User: The target is TmcE, from Actinomycetes, and the binder is an antibody Fv.

Target sequence: MFETLKEVLVDKLEADPEEITPEATVEDAGLDSLSIVELSIILEKDHAIAITDDELLAAPTIGDMARLMEERNAAL

Starting heavy (HC) and light (LC) variable domains, each numbered sequentially: VH: QVKLVQSGAEVKKPGASVKVSCKASGYNVANLGFAWVRQAPGQGLEWIGEILPKEGETNYAQKFQGRATMTADTSTSTVYMELSSLRSEDTAVYYCARLLKLLRLLYVWGQGTTVTVSS VL: DIQMTQSPSSLSASVGDRVTITCQASQDIDEYLNWYQQKPGKAPKLLIYYASKLLSGVPSRFSGSGSGTDYTFTISSLQPEDIATYYCQQGYSSPLTFGGGTKVEIK

Model: Every structure and every effect on binding discussed here comes from a model's predictions, with no laboratory measurement behind it.

User: What happens with phenylalanine in place of HC Tyr27 and proline in place of HC Leu102? Tyr27 rests against target Asp32. Leu102 touches target Lys12, Glu38 and Ile42, and its backbone hydrogen-bonds to Glu38.

Model: Computed binding goes down, and the antibody can no longer be placed reliably on the target. Proline has no backbone NH to donate, so it may disrupt the bond to Glu38, though the phenylalanine could also contribute.

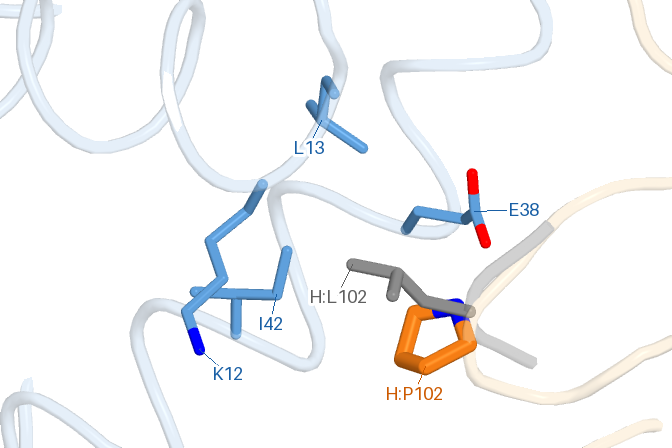
Proline in place of HC Leu102, overlaid on the earlier pose near target Lys12, Leu13, Glu38 and Ile42, with the old side chain gray, the new one orange and target residues blue. These views use one predicted model apiece and draw its polar contacts as dashes; the discussion ignores those that don't recur across predictions.

User: How about glutamate in place of HC Lys101, valine in place of HC Leu103 and glycine in place of LC Asp30? Lys101 forms a salt bridge with target Glu14, as Asp30 does with target Lys45. Leu103 lies against target Val37, Glu38 and Ile41, and both HC residues bond to Glu38 through their backbones.

Model: This variant is expected to reduce affinity, and its position on the target is uncertain. Giving up the charge pairing with both Glu14 and Lys45 is a plausible cause.

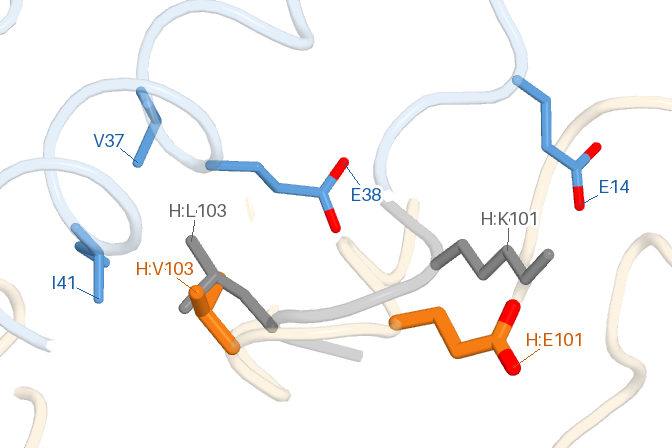
Valine in place of HC Leu103 and glutamate in place of HC Lys101, with target Glu14, Val37, Glu38 and Ile41.

User: Suppose we put tryptophan in place of that same HC Leu103, asparagine in place of LC Tyr49 and asparagine in place of LC Ser56. Tyr49 covers target Val37 and Ile41 and hydrogen-bonds to Asp53, while Ser56 bonds to target Asp54.

Model: Computed binding goes down, with no dependable structure to inspect. Tryptophan may crowd the target helix, or the short, polar asparagine at 49 may leave its hydrophobic face uncovered.

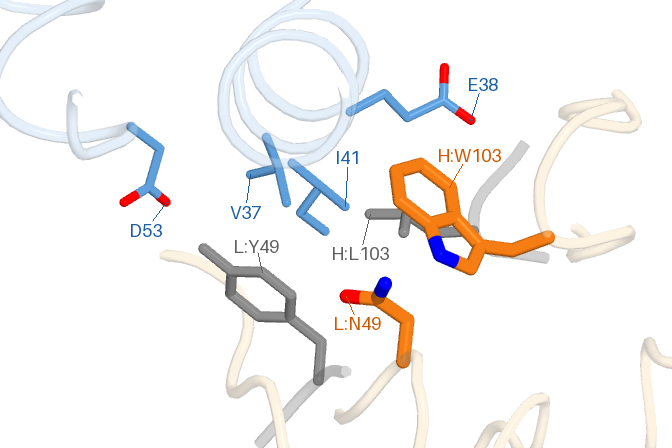
Tryptophan in place of HC Leu103 and asparagine in place of LC Tyr49, with target Val37, Glu38, Ile41 and Asp53.

User: What about arginine in place of HC Tyr27, histidine in place of HC Lys54 and glutamate in place of HC Leu103? Tyr27 and Leu103 have the contacts I described, and Lys54 hydrogen-bonds to the backbone of target Glu14.

Model: Together they are expected to reduce affinity, and the arrangement of the complex is again unclear. Glutamate at 103 would put a negative charge beside target Glu38 and two hydrophobic side chains, which makes it a reasonable suspect.

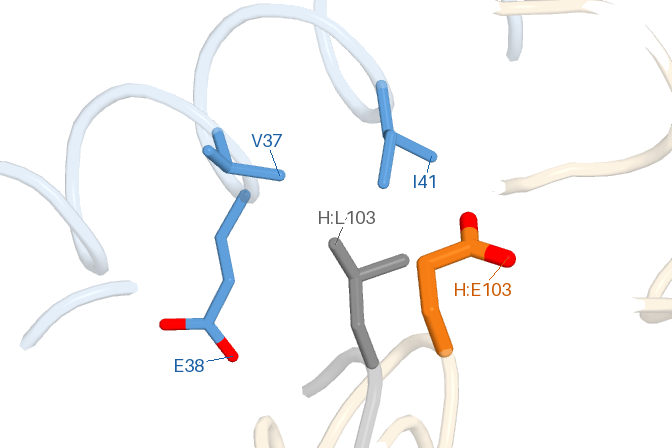
Glutamate in place of HC Leu103, with target Val37, Glu38 and Ile41.

User: And valine in place of HC Leu103 by itself, where the leucine meets target Val37, Glu38 and Ile41?

Model: Computed binding is essentially unchanged, so the starting design remains the baseline. Valine no longer reaches Val37, but it keeps the backbone bond to Glu38 and still touches Glu38 and Ile41. A smaller hydrophobic side chain seems sufficient.

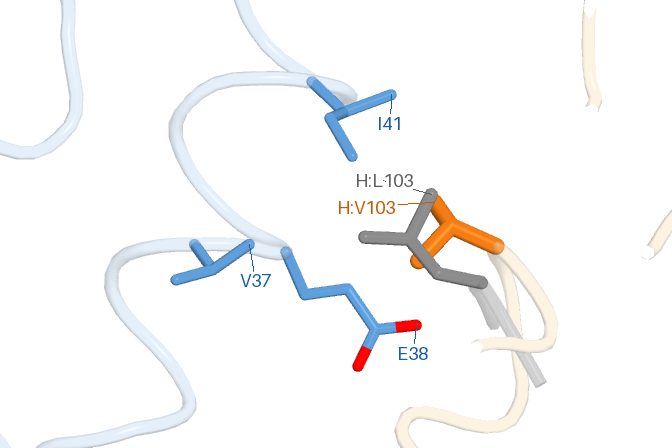
Valine in place of HC Leu103, with target Val37, Glu38 and Ile41.

User: Consider isoleucine in place of HC Leu100, threonine in place of HC Leu103 and threonine in place of LC Tyr50. Leu100 sits against target Leu34, Val37 and Glu38, while Leu103 and Tyr50 both touch target Ile41.

Model: The combination is expected to reduce affinity, and no trustworthy binding geometry emerges. Both threonines offer Ile41 a smaller, more polar partner, which may matter, but their effects cannot be separated from the isoleucine's.

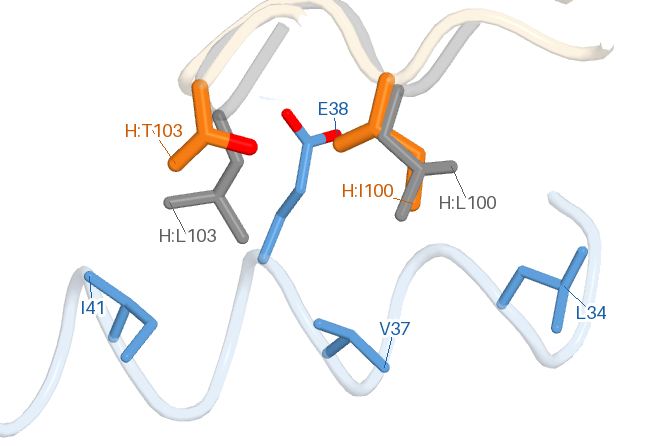
Isoleucine in place of HC Leu100 and threonine in place of HC Leu103, overlaid on the earlier pose with target Leu34, Val37, Glu38 and Ile41.

User: HC Tyr107 leans on target Leu34. What does phenylalanine in place of Tyr107 do?

Model: Computed binding holds about level, and the mutation is not kept. The ring still meets Leu34 and also touches target Val37. In this pose the hydroxyl appears dispensable.

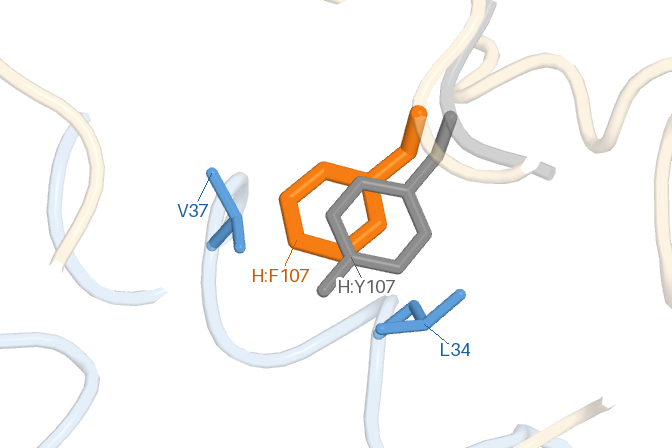
Phenylalanine in place of HC Tyr107, with target Leu34 and Val37.

User: What about isoleucine in place of HC Val29, lysine in place of HC Ala30 and serine in place of HC Leu100? Val29 and Ala30 have no consistent target contact, and Leu100 touches target Leu34, Val37 and Glu38.

Model: Computed binding goes up, and this variant becomes the baseline. Ser100 still touches Leu34 and Glu38 and adds a hydrogen bond to Glu38. Lys30 forms a salt bridge with target Asp16, while Ile29 has no lasting contact. Nearby, HC Leu32 gains target Leu31 and HC Leu105 gains Leu34, but HC Asn31 loses target Gly30 and HC Leu103 loses Val37. Supplying partners for the acidic side chains may explain the gain, though no single mutation can be credited.

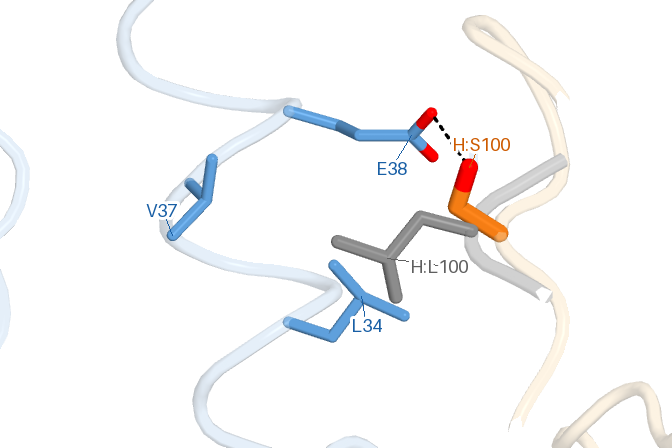
Serine in place of HC Leu100, with target Leu34, Val37 and Glu38.

User: From there, take lysine in place of HC Asn31, isoleucine in place of HC Lys101 and glutamate in place of HC Tyr107. Asn31 only grazes the target around Glu14 and Gly30. Lys101 still pairs with target Glu14 and bonds to Glu38 through its backbone, and Tyr107 touches target Leu34.

Model: Little change in affinity is expected, so the baseline stands. Lys31 bridges to target Glu19 and touches Gly30. Ile101 lies against target Leu13 and Glu14 and keeps the backbone bond, while Glu107 hardly reaches Leu34. The bridge from HC Lys30 to target Asp16 disappears, and HC Leu32 and Ser100 lose some packing. Gains and losses may simply cancel.

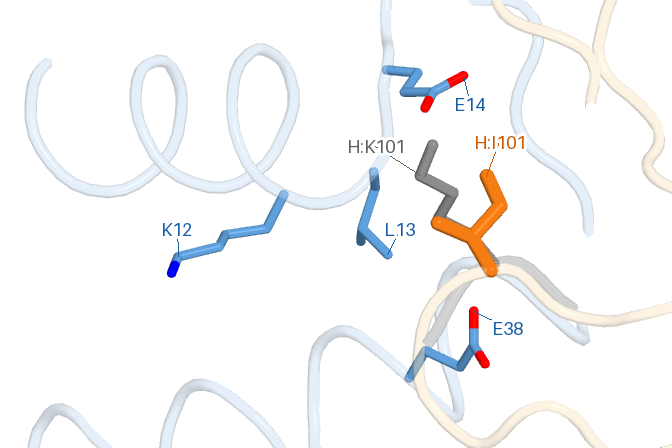
Isoleucine in place of HC Lys101, with target Lys12, Leu13, Glu14 and Glu38.

User: What of glutamate in place of HC Lys101, valine in place of HC Leu103 and asparagine in place of LC Lys53? Lys101 has those same contacts, Leu103 makes its backbone bond to target Glu38, and Lys53 forms a salt bridge with target Glu44.

Model: This is expected to enhance affinity greatly, and all three mutations enter the baseline. The antibody shifts on the target. Glu101 has no stable contact, Val103 rests on target Ile41 and Asn53 hydrogen-bonds to Glu44. LC Tyr49 now touches and bonds to target Ser40, while LC Glu31 comes close to the like-charged Glu44. HC Lys30 and Lys54 lose bridges to target Asp16, and HC Leu32 leaves target Leu31.

The new seating may suit the helix better, but the contacts alone do not explain so large a gain. The same HC pair was in an earlier variant with lower computed binding, so the surrounding mutations evidently matter.

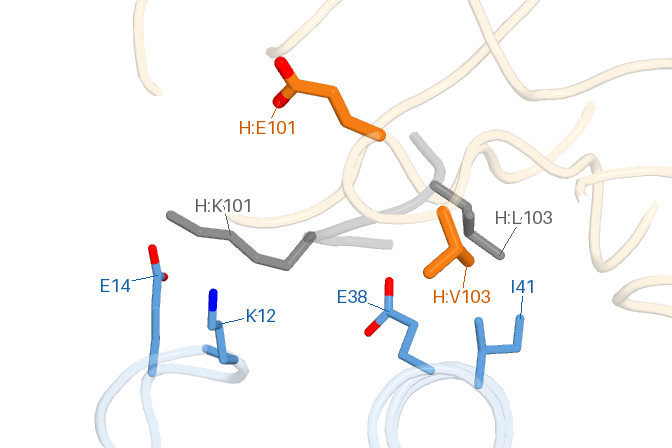
Valine in place of HC Leu103 and glutamate in place of HC Lys101, with target Lys12, Glu14, Glu38 and Ile41.

User: HC Tyr107 now touches target Ser33 and Leu34 and hydrogen-bonds to Ser33. What does glycine in place of Tyr107 do?

Model: Computed binding goes down sharply. Glycine only brushes Leu34. Farther off, LC Tyr49 loses its packing against target Ser40, and LC Asn53 its bond to target Glu44. The earlier pose tolerated a variant with glutamate here, so the tyrosine may have become more important after the shift, or glycine may leave the loop too flexible.

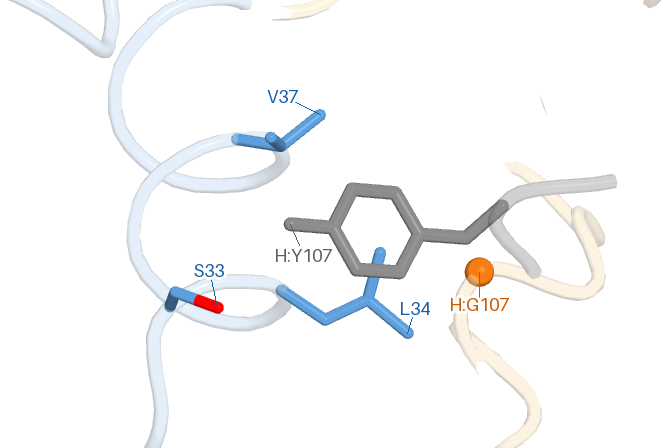
Glycine in place of HC Tyr107, with target Ser33, Leu34 and Val37.

User: And tyrosine in place of HC Leu102, which in the baseline rests against target Glu38?

Model: It is expected to reduce affinity substantially. Tyr102 touches target Glu38, Ile41 and Ile42 and makes a backbone bond to Glu38, while HC Val2 and Asn31 pick up target contacts. However, HC Glu101 ends up near target Glu14, LC Asp30 loses its bridge to target Lys45, and LC Tyr49 loses its bond to target Ser40. The bulky ring probably gains its local contacts by disturbing the wider fit.

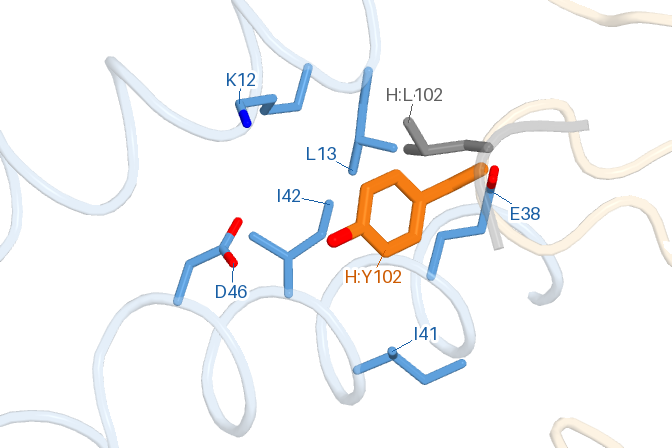
Tyrosine in place of HC Leu102, with target Lys12, Leu13, Glu38, Ile41, Ile42 and Asp46.

User: How about lysine in place of HC Asn31 with glutamate in place of LC Tyr32? Asn31 has no regular target contact, and Tyr32 just skims target Ile41 and Lys45.

Model: Computed binding goes up, and both mutations are carried forward. Glu32 forms a salt bridge with Lys45, taking over from LC Asp30, and HC Val103 gains contact with target Glu38. HC Lys31 finds no steady partner. A better-placed charge pair is a plausible reason, although the lysine could also help through long-range attraction to this acidic target.

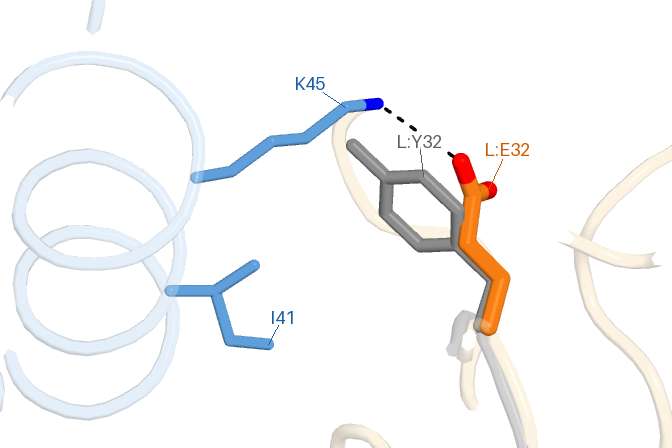
Glutamate in place of LC Tyr32, with target Ile41 and Lys45.

User: What happens with phenylalanine in place of LC Tyr50 and tyrosine in place of LC Ser56? Tyr50 lies across target Ile41, Glu44 and Lys45. Ser56 touches and hydrogen-bonds to target Asp54, and its backbone bonds to Asp53.

Model: The pair is expected to reduce affinity, so the baseline stays. Phe50 touches the same residues as before. Tyr56 keeps the backbone bond and still touches Asp54, but no longer hydrogen-bonds to it. Serine's short reach may position its hydroxyl better, though removing the hydroxyl at 50 could also carry a cost.

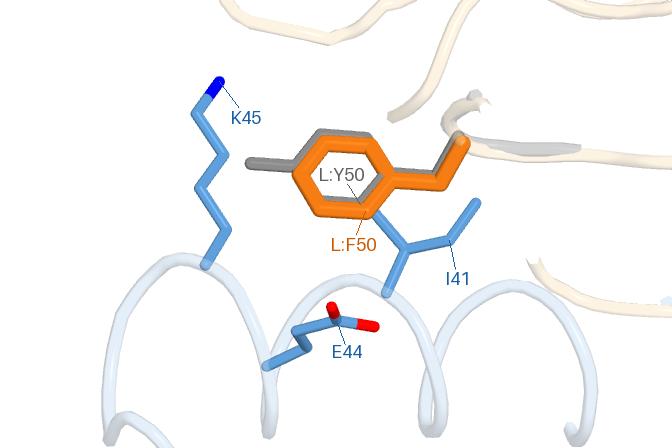
Phenylalanine in place of LC Tyr50, with target Ile41, Glu44 and Lys45.

User: LC Glu31 sits close to target Glu44. What about lysine in place of Glu31?

Model: Computed binding goes up, making this the baseline. Lys31 forms a salt bridge with Glu44. Since this is the only mutation, turning a repulsion into an attraction is the likely explanation.

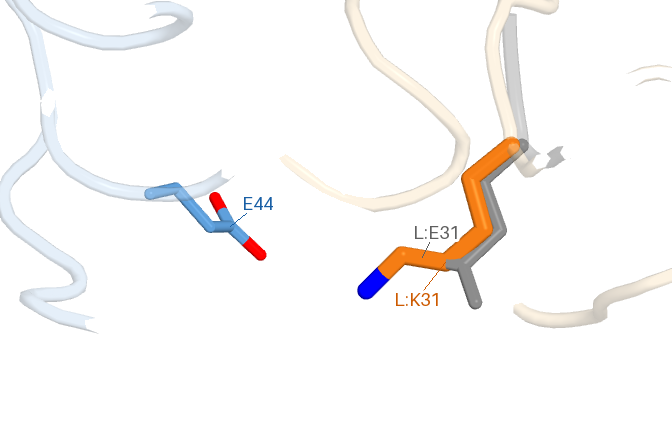
Lysine in place of LC Glu31, with target Glu44.

User: Which design comes out best overall?

Model: That last variant does. Its computed binding is far above the starting design's, and its interface is predicted with confidence. It carries HC Ile29, Lys30, Lys31, Ser100, Glu101 and Val103, along with LC Lys31, Glu32 and Asn53.

Its sequence is: VH: QVKLVQSGAEVKKPGASVKVSCKASGYNIKKLGFAWVRQAPGQGLEWIGEILPKEGETNYAQKFQGRATMTADTSTSTVYMELSSLRSEDTAVYYCARLSELVRLLYVWGQGTTVTVSS VL: DIQMTQSPSSLSASVGDRVTITCQASQDIDKELNWYQQKPGKAPKLLIYYASNLLSGVPSRFSGSGSGTDYTFTISSLQPEDIATYYCQQGYSSPLTFGGGTKVEIK

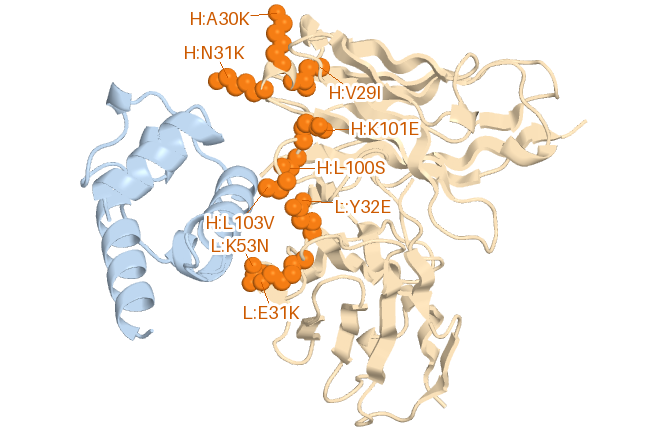
The whole final complex, with the target pale blue, the binder pale orange and the side chains that differ from the start as orange spheres.

User: So what does this target want from a binder?

Model: The predictions favor hydrophobic cover along the target helix from Ser33 to Lys45, with polar partners beside it. HC Tyr107 covers target Leu34 and bonds to Ser33. HC Val103 and LC Tyr49 and Tyr50 gather around target Ile41, with Tyr49 also bonding to Ser40 and Asp53. Small hydroxyl side chains appear to suit HC 100, facing target Glu38, and LC 56, facing target Asp54.

They also favor matched charges: HC Arg98 opposite target Asp32, LC Lys31 opposite target Glu44 and LC Glu32 opposite target Lys45, with LC Asn53 also bonding to Glu44. Bridges to target Glu14 and Asp16 appear dispensable in the final pose.

The clearest things to avoid are glycine at HC 107, a bulky ring in place of HC Leu102 and an acidic residue at LC 31. Proline at HC 102, large or polar residues at HC 103, and replacements for the LC tyrosines at 49 and 50 or serine at 56 are also suspect, but that evidence comes only from combined mutations.